Design review of a nanobody against an Okeania esterase

The target is an SGNH hydrolase-type esterase domain-containing protein from Okeania sp. SIO2C9.

Target sequence: MIYTEFQYFLRIKRQLFLSVNLNIKEIVSQSRQLGAVVILTTIFPMSEVPFKRKFFWSPDIVATAIQEVNDFIYSLENEDVIIFDTGDILVNQQGKVRGEYSIDFIHLNRAGYKVLNEKLMPVLKRL

Starting nanobody, numbered sequentially along its chain: QVQLQESGGGLVQAGGSLRLSCAASGNIDEIGRMGWYRQAPGKEREFVAAIRRGGNTYYADSVKGRFTISRDNAKNTVYLQMNSLKPEDTAVYYCASGNRRYWGQGTQVTVSS

This is the structural model for those sequences.
């Protein structure tokens, strides 16, 4: 029972990742066909997940999903597709969004968005 | 201003291993994530692997399970351990930082069949 349920969850998770990645690829392709330079942002990781949330929510599954989508986002990088790595700006040494940038374990506060905007400006100026 | 210097390229038989190094110097605060890219003759430069300041790693599908990126913060150096090399991995490998603002000169990797 547990083994079969685990394989079912893995299959569902993989199908969701394939759908997201295909949609990102299609949007990038359509934008490039219009002659646009595309700036892709990575999905920033979670901050520290409260202990009680771990009983009802699987942070490891979500973290794995973010990693796999970000791996795919990085694979799209080329001369016309620029990756703006939001996680590189926001994370601490444990790879989690810093508390000073977070409202909760998945949402940024104003300071988080402010620092992203400040780091985005030089990227835009180099276009 | 950041300067990047690659090393460790060379000629290797298919199935073999190489370890690339990229030493960063200059304004360390501008480094951010570091990454490896490669360009084969007649092809676009493509992403290989990246490592964030916080240690998170990312890989292209074509190298997952074979390549490992790591960093030594004390030496400001990033490594690419390349195992199970294939002829398709033949390319000039470039180190980059600062969201591709800074690039190394490149190091040739040639994998013979």
């Amino acid at each position: 029972m547990i083994y079969t349920e685990f394989q079912y969850f893995l299959r569902i998770k993989r199908q969701l990742f394939l759908s997201v990645n295909l949609n990102i690829k299609e949007i990038v392709s359509q934008s490039r066909q219009l002659g646009a330079v595309v700036i892709l942002t990575t999905i920033f990781p979670m901050s520290e997940v409260p202990f009680k949330r771990k009983f009802f929510w699987s942070p490891d599954i979500v973290a794995t999903a973010i990693q796999e989508v970000n791996d795919f986002i990085y694979s799209l990088e080329n001369e016309d597709v620029i990756i703006f790595d939001t996680g590189d700006i926001l994370v601490n040494q444990q790879g989690k969004v810093r508390g000073e940038y977070s409202i909760d374990f998945i949402h940024l506060n104003r300071a988080g968005y402010k620092v992203l905007n400040e780091k985005l400006m030089p990227v835009l100026k180099r276009l | 201003q950041v300067q990047l210097q690659e090393s460790g390229g060379g000629l290797v038989q298919a199935g073999g291993s190489l370890r690339l190094s990229c030493a960063a110097s200059g304004n360390i605060d501008e480094i951010g994530r570091m990454g490896w890219y490669r360009q084969a003759p007649g092809k676009e430069r493509e992403f290989v692997a990246a490592i964030r300041r916080g240690g998170n790693t990312y890989y292209a599908d074509s190298v997952k399970g074979r390549f490992t990126i790591s960093r030594d913060n004390a030496k400001n150096t990033v490594y690419l351990q390349m195992n199970s090399l294939k002829p398709e991995d033949t390319a000039v490998y470039y180190c980059a930082s600062g969201n591709r603002r800074y690039w190394g000169q490149g190091t040739q990797v040639t994998v013979s069949s």

All structures here are modelled, and every effect on binding is a prediction, not a measurement.

The first step, G32L+Y58W, enlarges one residue in CDR1 and one in CDR2, and is predicted to weaken binding. Neither the starting nanobody nor the variant can be placed reliably on the target, so contacts cannot explain the result. The starting design remains the parent, the best design so far and the basis for the next step.

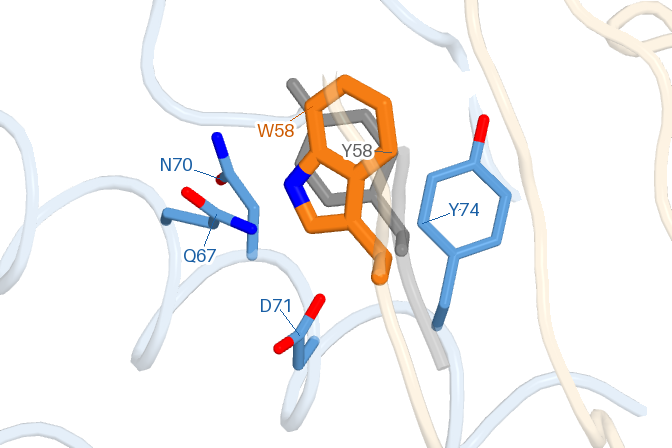
Y58W near target Gln67, Asn70, Asp71 and Tyr74, with the old side chain gray, the new one orange and target residues blue. Each close-up shows one of several predicted models, with close polar atoms joined by dashes; the text goes by what most predictions agree on, which may be fewer bonds.

R100P, in CDR3, is predicted to strengthen binding. The nanobody now adopts a defined position, in which its Pro100 only grazes target Arg126. So slight a contact is unlikely to account for the gain. More plausibly, proline restricts the loop's motion, or losing the arginine relieves repulsion from target Arg126. The replacement is carried forward.

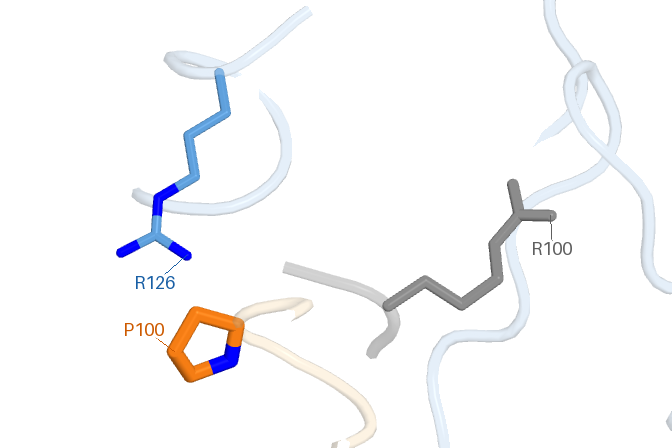
R100P beside target Arg126, with the old binder laid onto the new pose.

Next comes Y58R+P100Q, which is predicted to be severely damaging. In the parent, binder Tyr58 lies against a helical patch of target Gln67, Asn70, Asp71 and Tyr74, while the variant has no dependable placement. Losing the aromatic ring, freeing the CDR3 backbone, or both could be responsible.

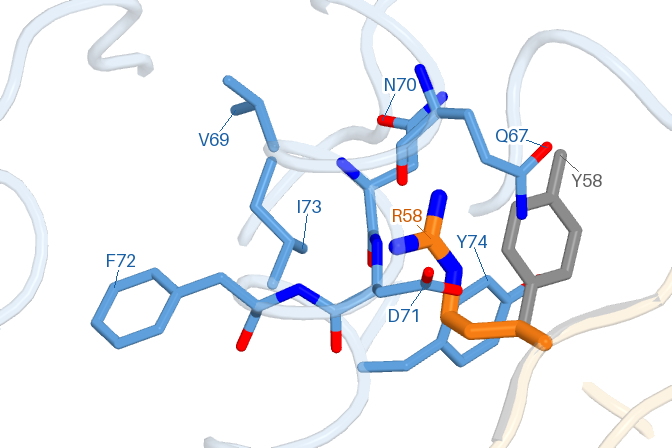
Y58R laid onto the parent's pose, near target Gln67, Asn70, Asp71 and Tyr74.

On its own, P100D is predicted to weaken binding greatly. An aspartate might seem a natural partner for target Arg126, which the proline only brushes, yet the modelled complex becomes uncertain. This suggests that the loop's shape matters more at this position than a complementary charge.

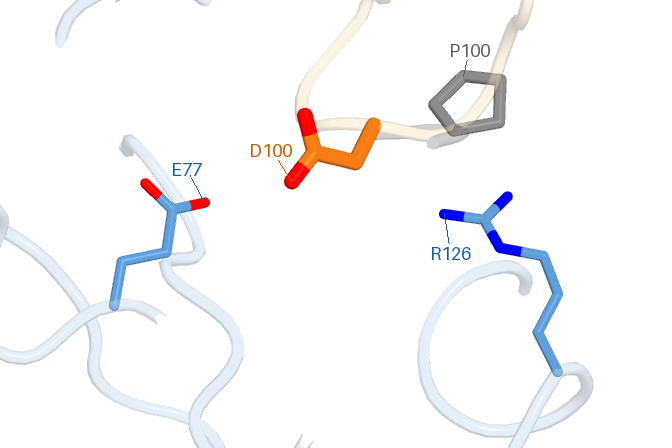
P100D with target Glu77 and Arg126.

E30Y+P100D combines that aspartate with a CDR1 replacement and is predicted to be highly damaging. Binder Glu30 has no persistent target contact in the parent, and the variant finds no clear binding position. Since P100D alone has a similar effect, the step says little about the tyrosine.

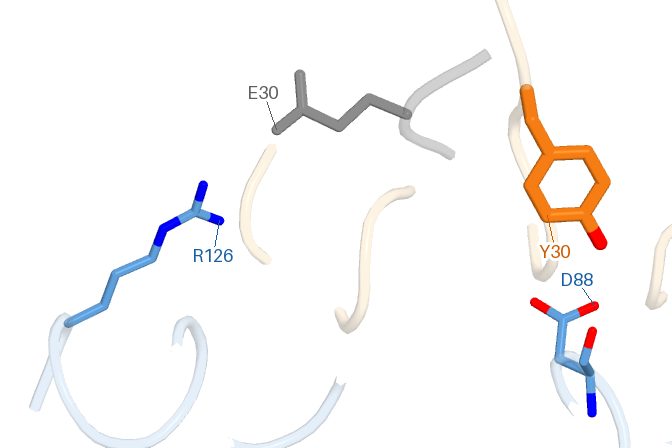
E30Y laid onto the parent's pose, with target Asp88 and Arg126.

In CDR1, R33K keeps the positive charge and is predicted to weaken binding sharply. Binder Arg33 rests against target Tyr74, Ile83 and Asp85, forms a salt bridge with Glu77 and hydrogen-bonds to the Ile83 backbone, while its own backbone bonds to target Asp88. With lysine, no reliable arrangement emerges. A long, flexible side chain may suit this site only when well anchored, and lysine lacks arginine's flat, multiply bonding end group.

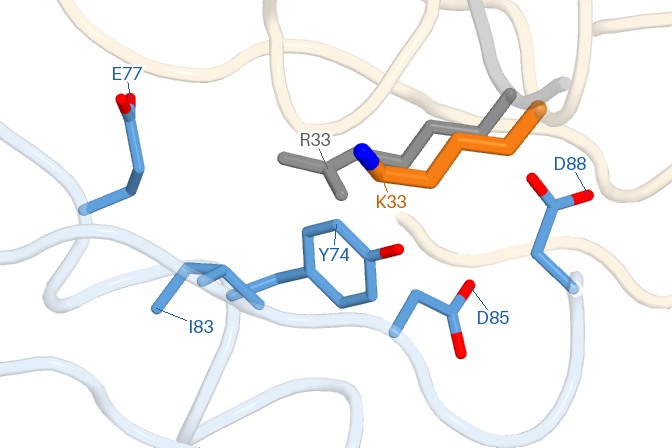
R33K among target Tyr74, Glu77, Ile83, Asp85 and Asp88.

The CDR2 replacement A50V is predicted to be advantageous. Both alanine and valine touch target Tyr74, and the larger, branched valine probably covers more of the ring. Binder Arg33 stops packing against target Ile83, evidently an affordable loss. The new parent carries A50V+R100P.

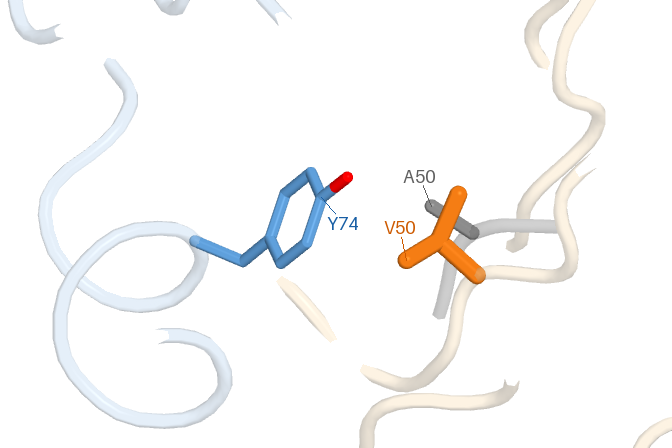
A50V next to target Tyr74.

Repeated on this parent, R33K is predicted to be very damaging. Binder Arg33 now lies against target Asp85 and forms its salt bridge there, keeping the backbone bond to target Asp88. Lysine again leaves the complex unresolved, so charge alone does not seem to reproduce either set of arginine contacts.

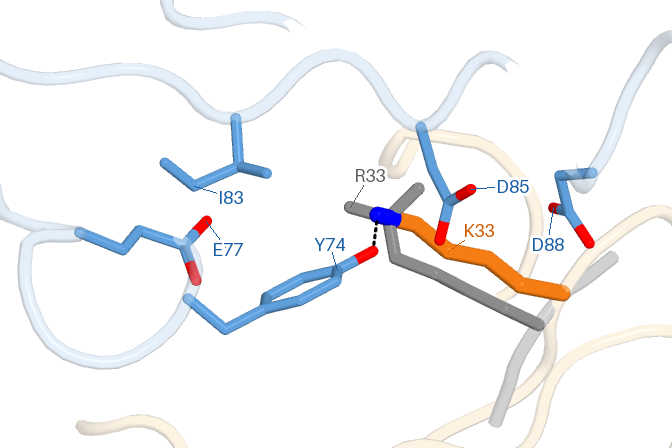
R33K with target Tyr74, Glu77, Ile83, Asp85 and Asp88.

With Y58K, binding is predicted to weaken markedly. The binder's tyrosine spans target Gln67, Asn70, Asp71 and Tyr74, whereas the lysine variant cannot be positioned with any certainty. Lysine could in principle pair with target Asp71, but a narrow chain appears to be a poor substitute for a broad ring.

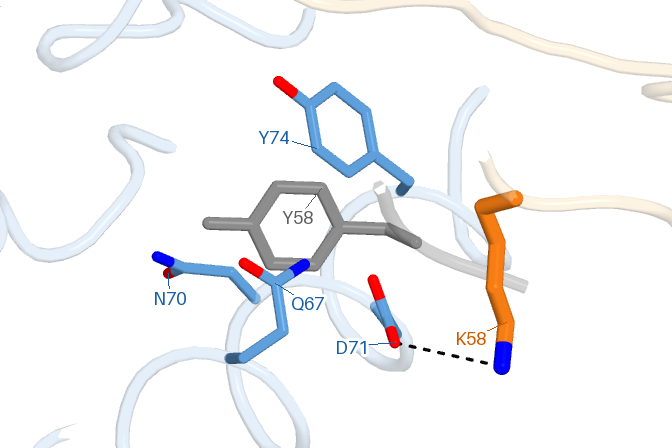
Y58K facing target Gln67, Asn70, Asp71 and Tyr74.

Y58D puts the opposite charge at the same site and is predicted to be severely damaging. The tyrosine's fit along the target helix again gives way to an ill-defined complex. Repulsion from target Asp71 may contribute, but the poor showing of both charges points to lost aromatic surface as the common cause.

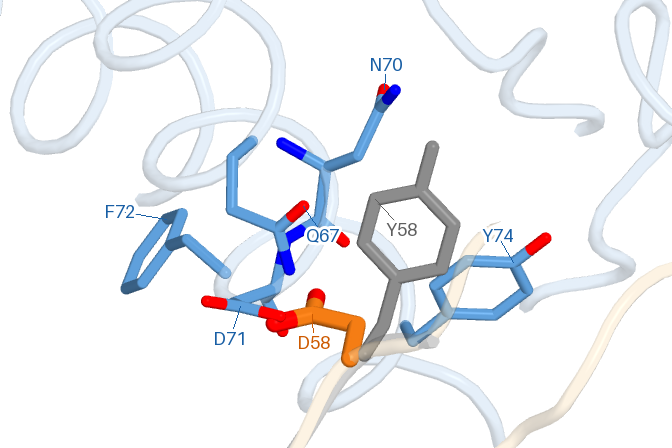
Y58D laid onto the parent's pose, near target Gln67, Asn70, Asp71 and Tyr74.

The following step, R52K+P100V, alters CDR2 and CDR3 and is predicted to weaken binding. Binder Arg52 forms a salt bridge with target Asp85 and touches Gly87 and Asp88, while the lysine pairs with both aspartates. The nanobody shifts, and its residue 100 moves from target Arg126 to Glu77 and Asn78. Binder Arg33 loses its packing on target Asp85 and its backbone bond to Asp88, and binder Tyr37 loses a hydrogen bond to target Glu77. These losses seem to outweigh the added salt bridge, though neither replacement can be singled out.

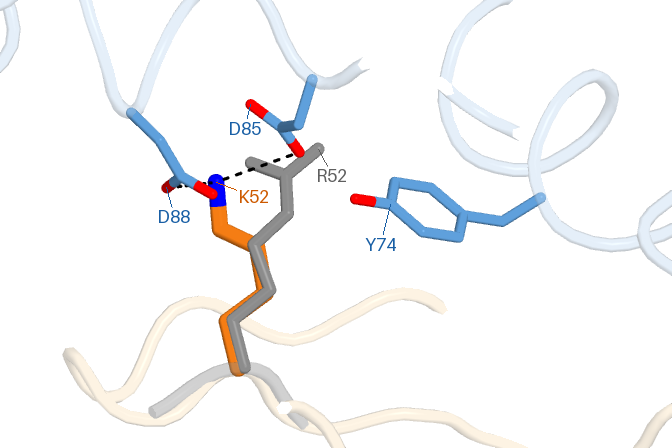
R52K near target Tyr74, Asp85 and Asp88, with the old binder laid onto the new pose.

R33P+R52N exchanges arginines in both CDR1 and CDR2 and is predicted to strengthen binding greatly. Their salt bridges to target Asp85 disappear, as does the backbone bond from binder residue 33 to target Asp88. Instead, the new proline and asparagine both sit against the two aspartates, and the asparagine hydrogen-bonds to Asp85. Neighbouring binder Arg53 gains packing and a salt bridge with target Asp88. Compact residues may fit this acidic patch at less cost in flexibility while letting Arg53 supply the charge, but the credit belongs to the pair. Both replacements join the parent.

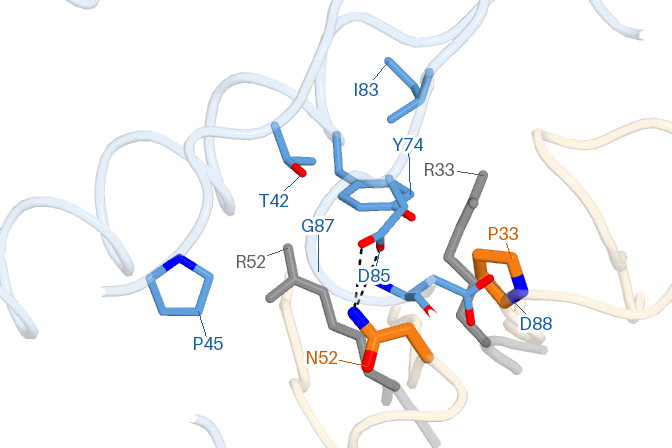
R33P+R52N with target residues including Tyr74, Ile83, Asp85, Gly87 and Asp88.

Back in CDR3, N99E is predicted to be highly damaging. Asparagine and glutamate both make a main-chain hydrogen bond with the backbone of target Ile83, and glutamate adds contact with target Ile82 and Val123 and a salt bridge to Arg126. These apparent gains do not explain the outcome, and the parent keeps Asn99.

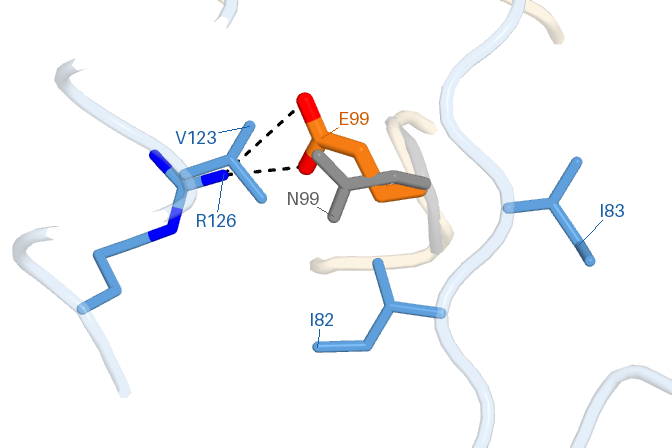
N99E with target Ile82, Ile83, Val123 and Arg126.

For the adjacent CDR2 replacements Y58V+Y59N, binding is predicted to weaken substantially. Valine still reaches target Asp71 and Tyr74, but lacks the tyrosine's contacts with Gln67 and Asn70, including a hydrogen bond to the latter. Binder residue 59 loses its backbone bond to target Asp71. The nanobody also moves, and packing is lost between its Phe47 and target Ser75, and between its Lys64 and target Asp71. The hold on the whole helix appears to loosen, although each replacement's share is unknown.

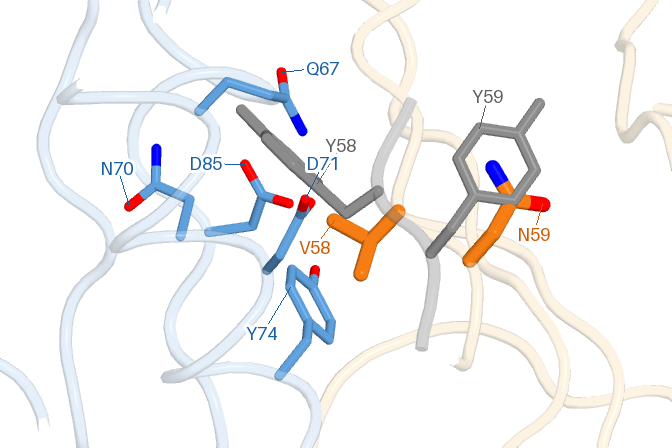
Y58V+Y59N with target Gln67, Asn70, Asp71, Tyr74 and Asp85.

D29R reverses a charge in CDR1 and is predicted to be very damaging. Binder Asp29 makes no lasting contact with the target, yet the variant has no trustworthy placement. The contacts offer no explanation, though an indirect effect on the loop is possible.

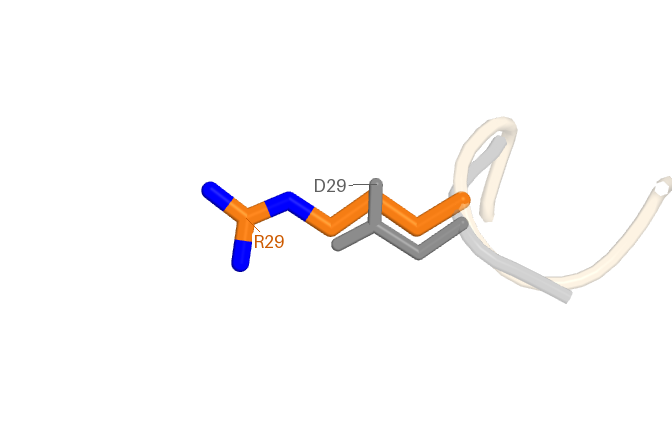
D29R laid onto the parent's pose, with no target residue close enough to draw.

T57S, in CDR2, is predicted to be tolerated, leaving binding about the same. Either residue hydrogen-bonds to target Gln67 through its backbone, which probably explains why threonine's methyl group makes little difference. The parent is retained.

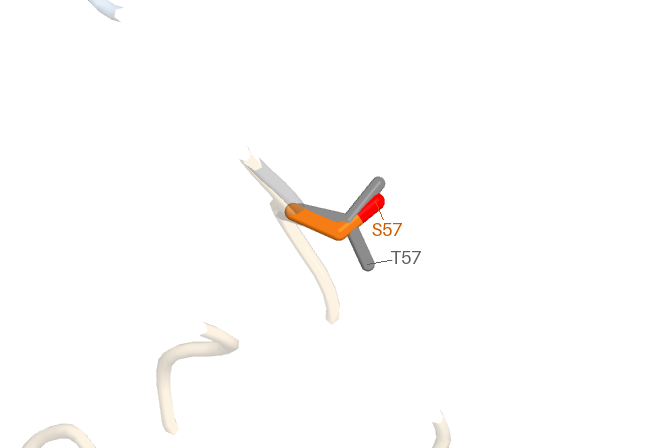
T57S, with no target residue close enough to draw.

The best design overall carries R33P+A50V+R52N+R100P. It is predicted to bind far more strongly than the starting nanobody, with moderate confidence in its modelled interface.

Final sequence: QVQLQESGGGLVQAGGSLRLSCAASGNIDEIGPMGWYRQAPGKEREFVAVINRGGNTYYADSVKGRFTISRDNAKNTVYLQMNSLKPEDTAVYYCASGNPRYWGQGTQVTVSS

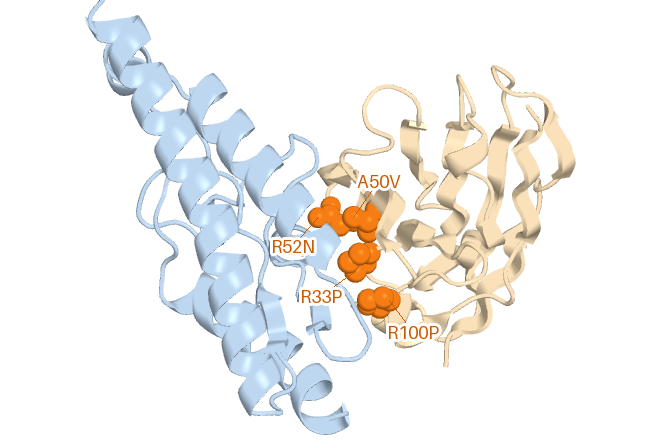
The final complex, with the target pale blue, the binder pale orange and the side chains of R33P+A50V+R52N+R100P as orange spheres.

Along the target helix from Gln67 to Ser75, the predictions favor aromatic and nonpolar cover. Binder Tyr58 spans this surface, while binder Phe47 and Val50 meet target Tyr74. The backbones of binder residues 57 and 59 add hydrogen bonds, with threonine or serine acceptable at 57. At target Asp85 and Asp88, the favored binder arrangement is compact Pro33 together with hydrogen-bonding Asn52, and Arg53 providing the salt bridge. In CDR3, proline is the best residue tried at 100, beside Asn99 and its backbone bond to target Ile83. Framework Arg45 and Lys64 pair with target Glu77 and Asp71 respectively, though no step tests them.

The predictions argue against lysine or aspartate at binder position 58, lysine at 33, glutamate at 99, aspartate at 100 and arginine at 29. Overall, they appear to favor close packing and restrained loops over added salt bridges.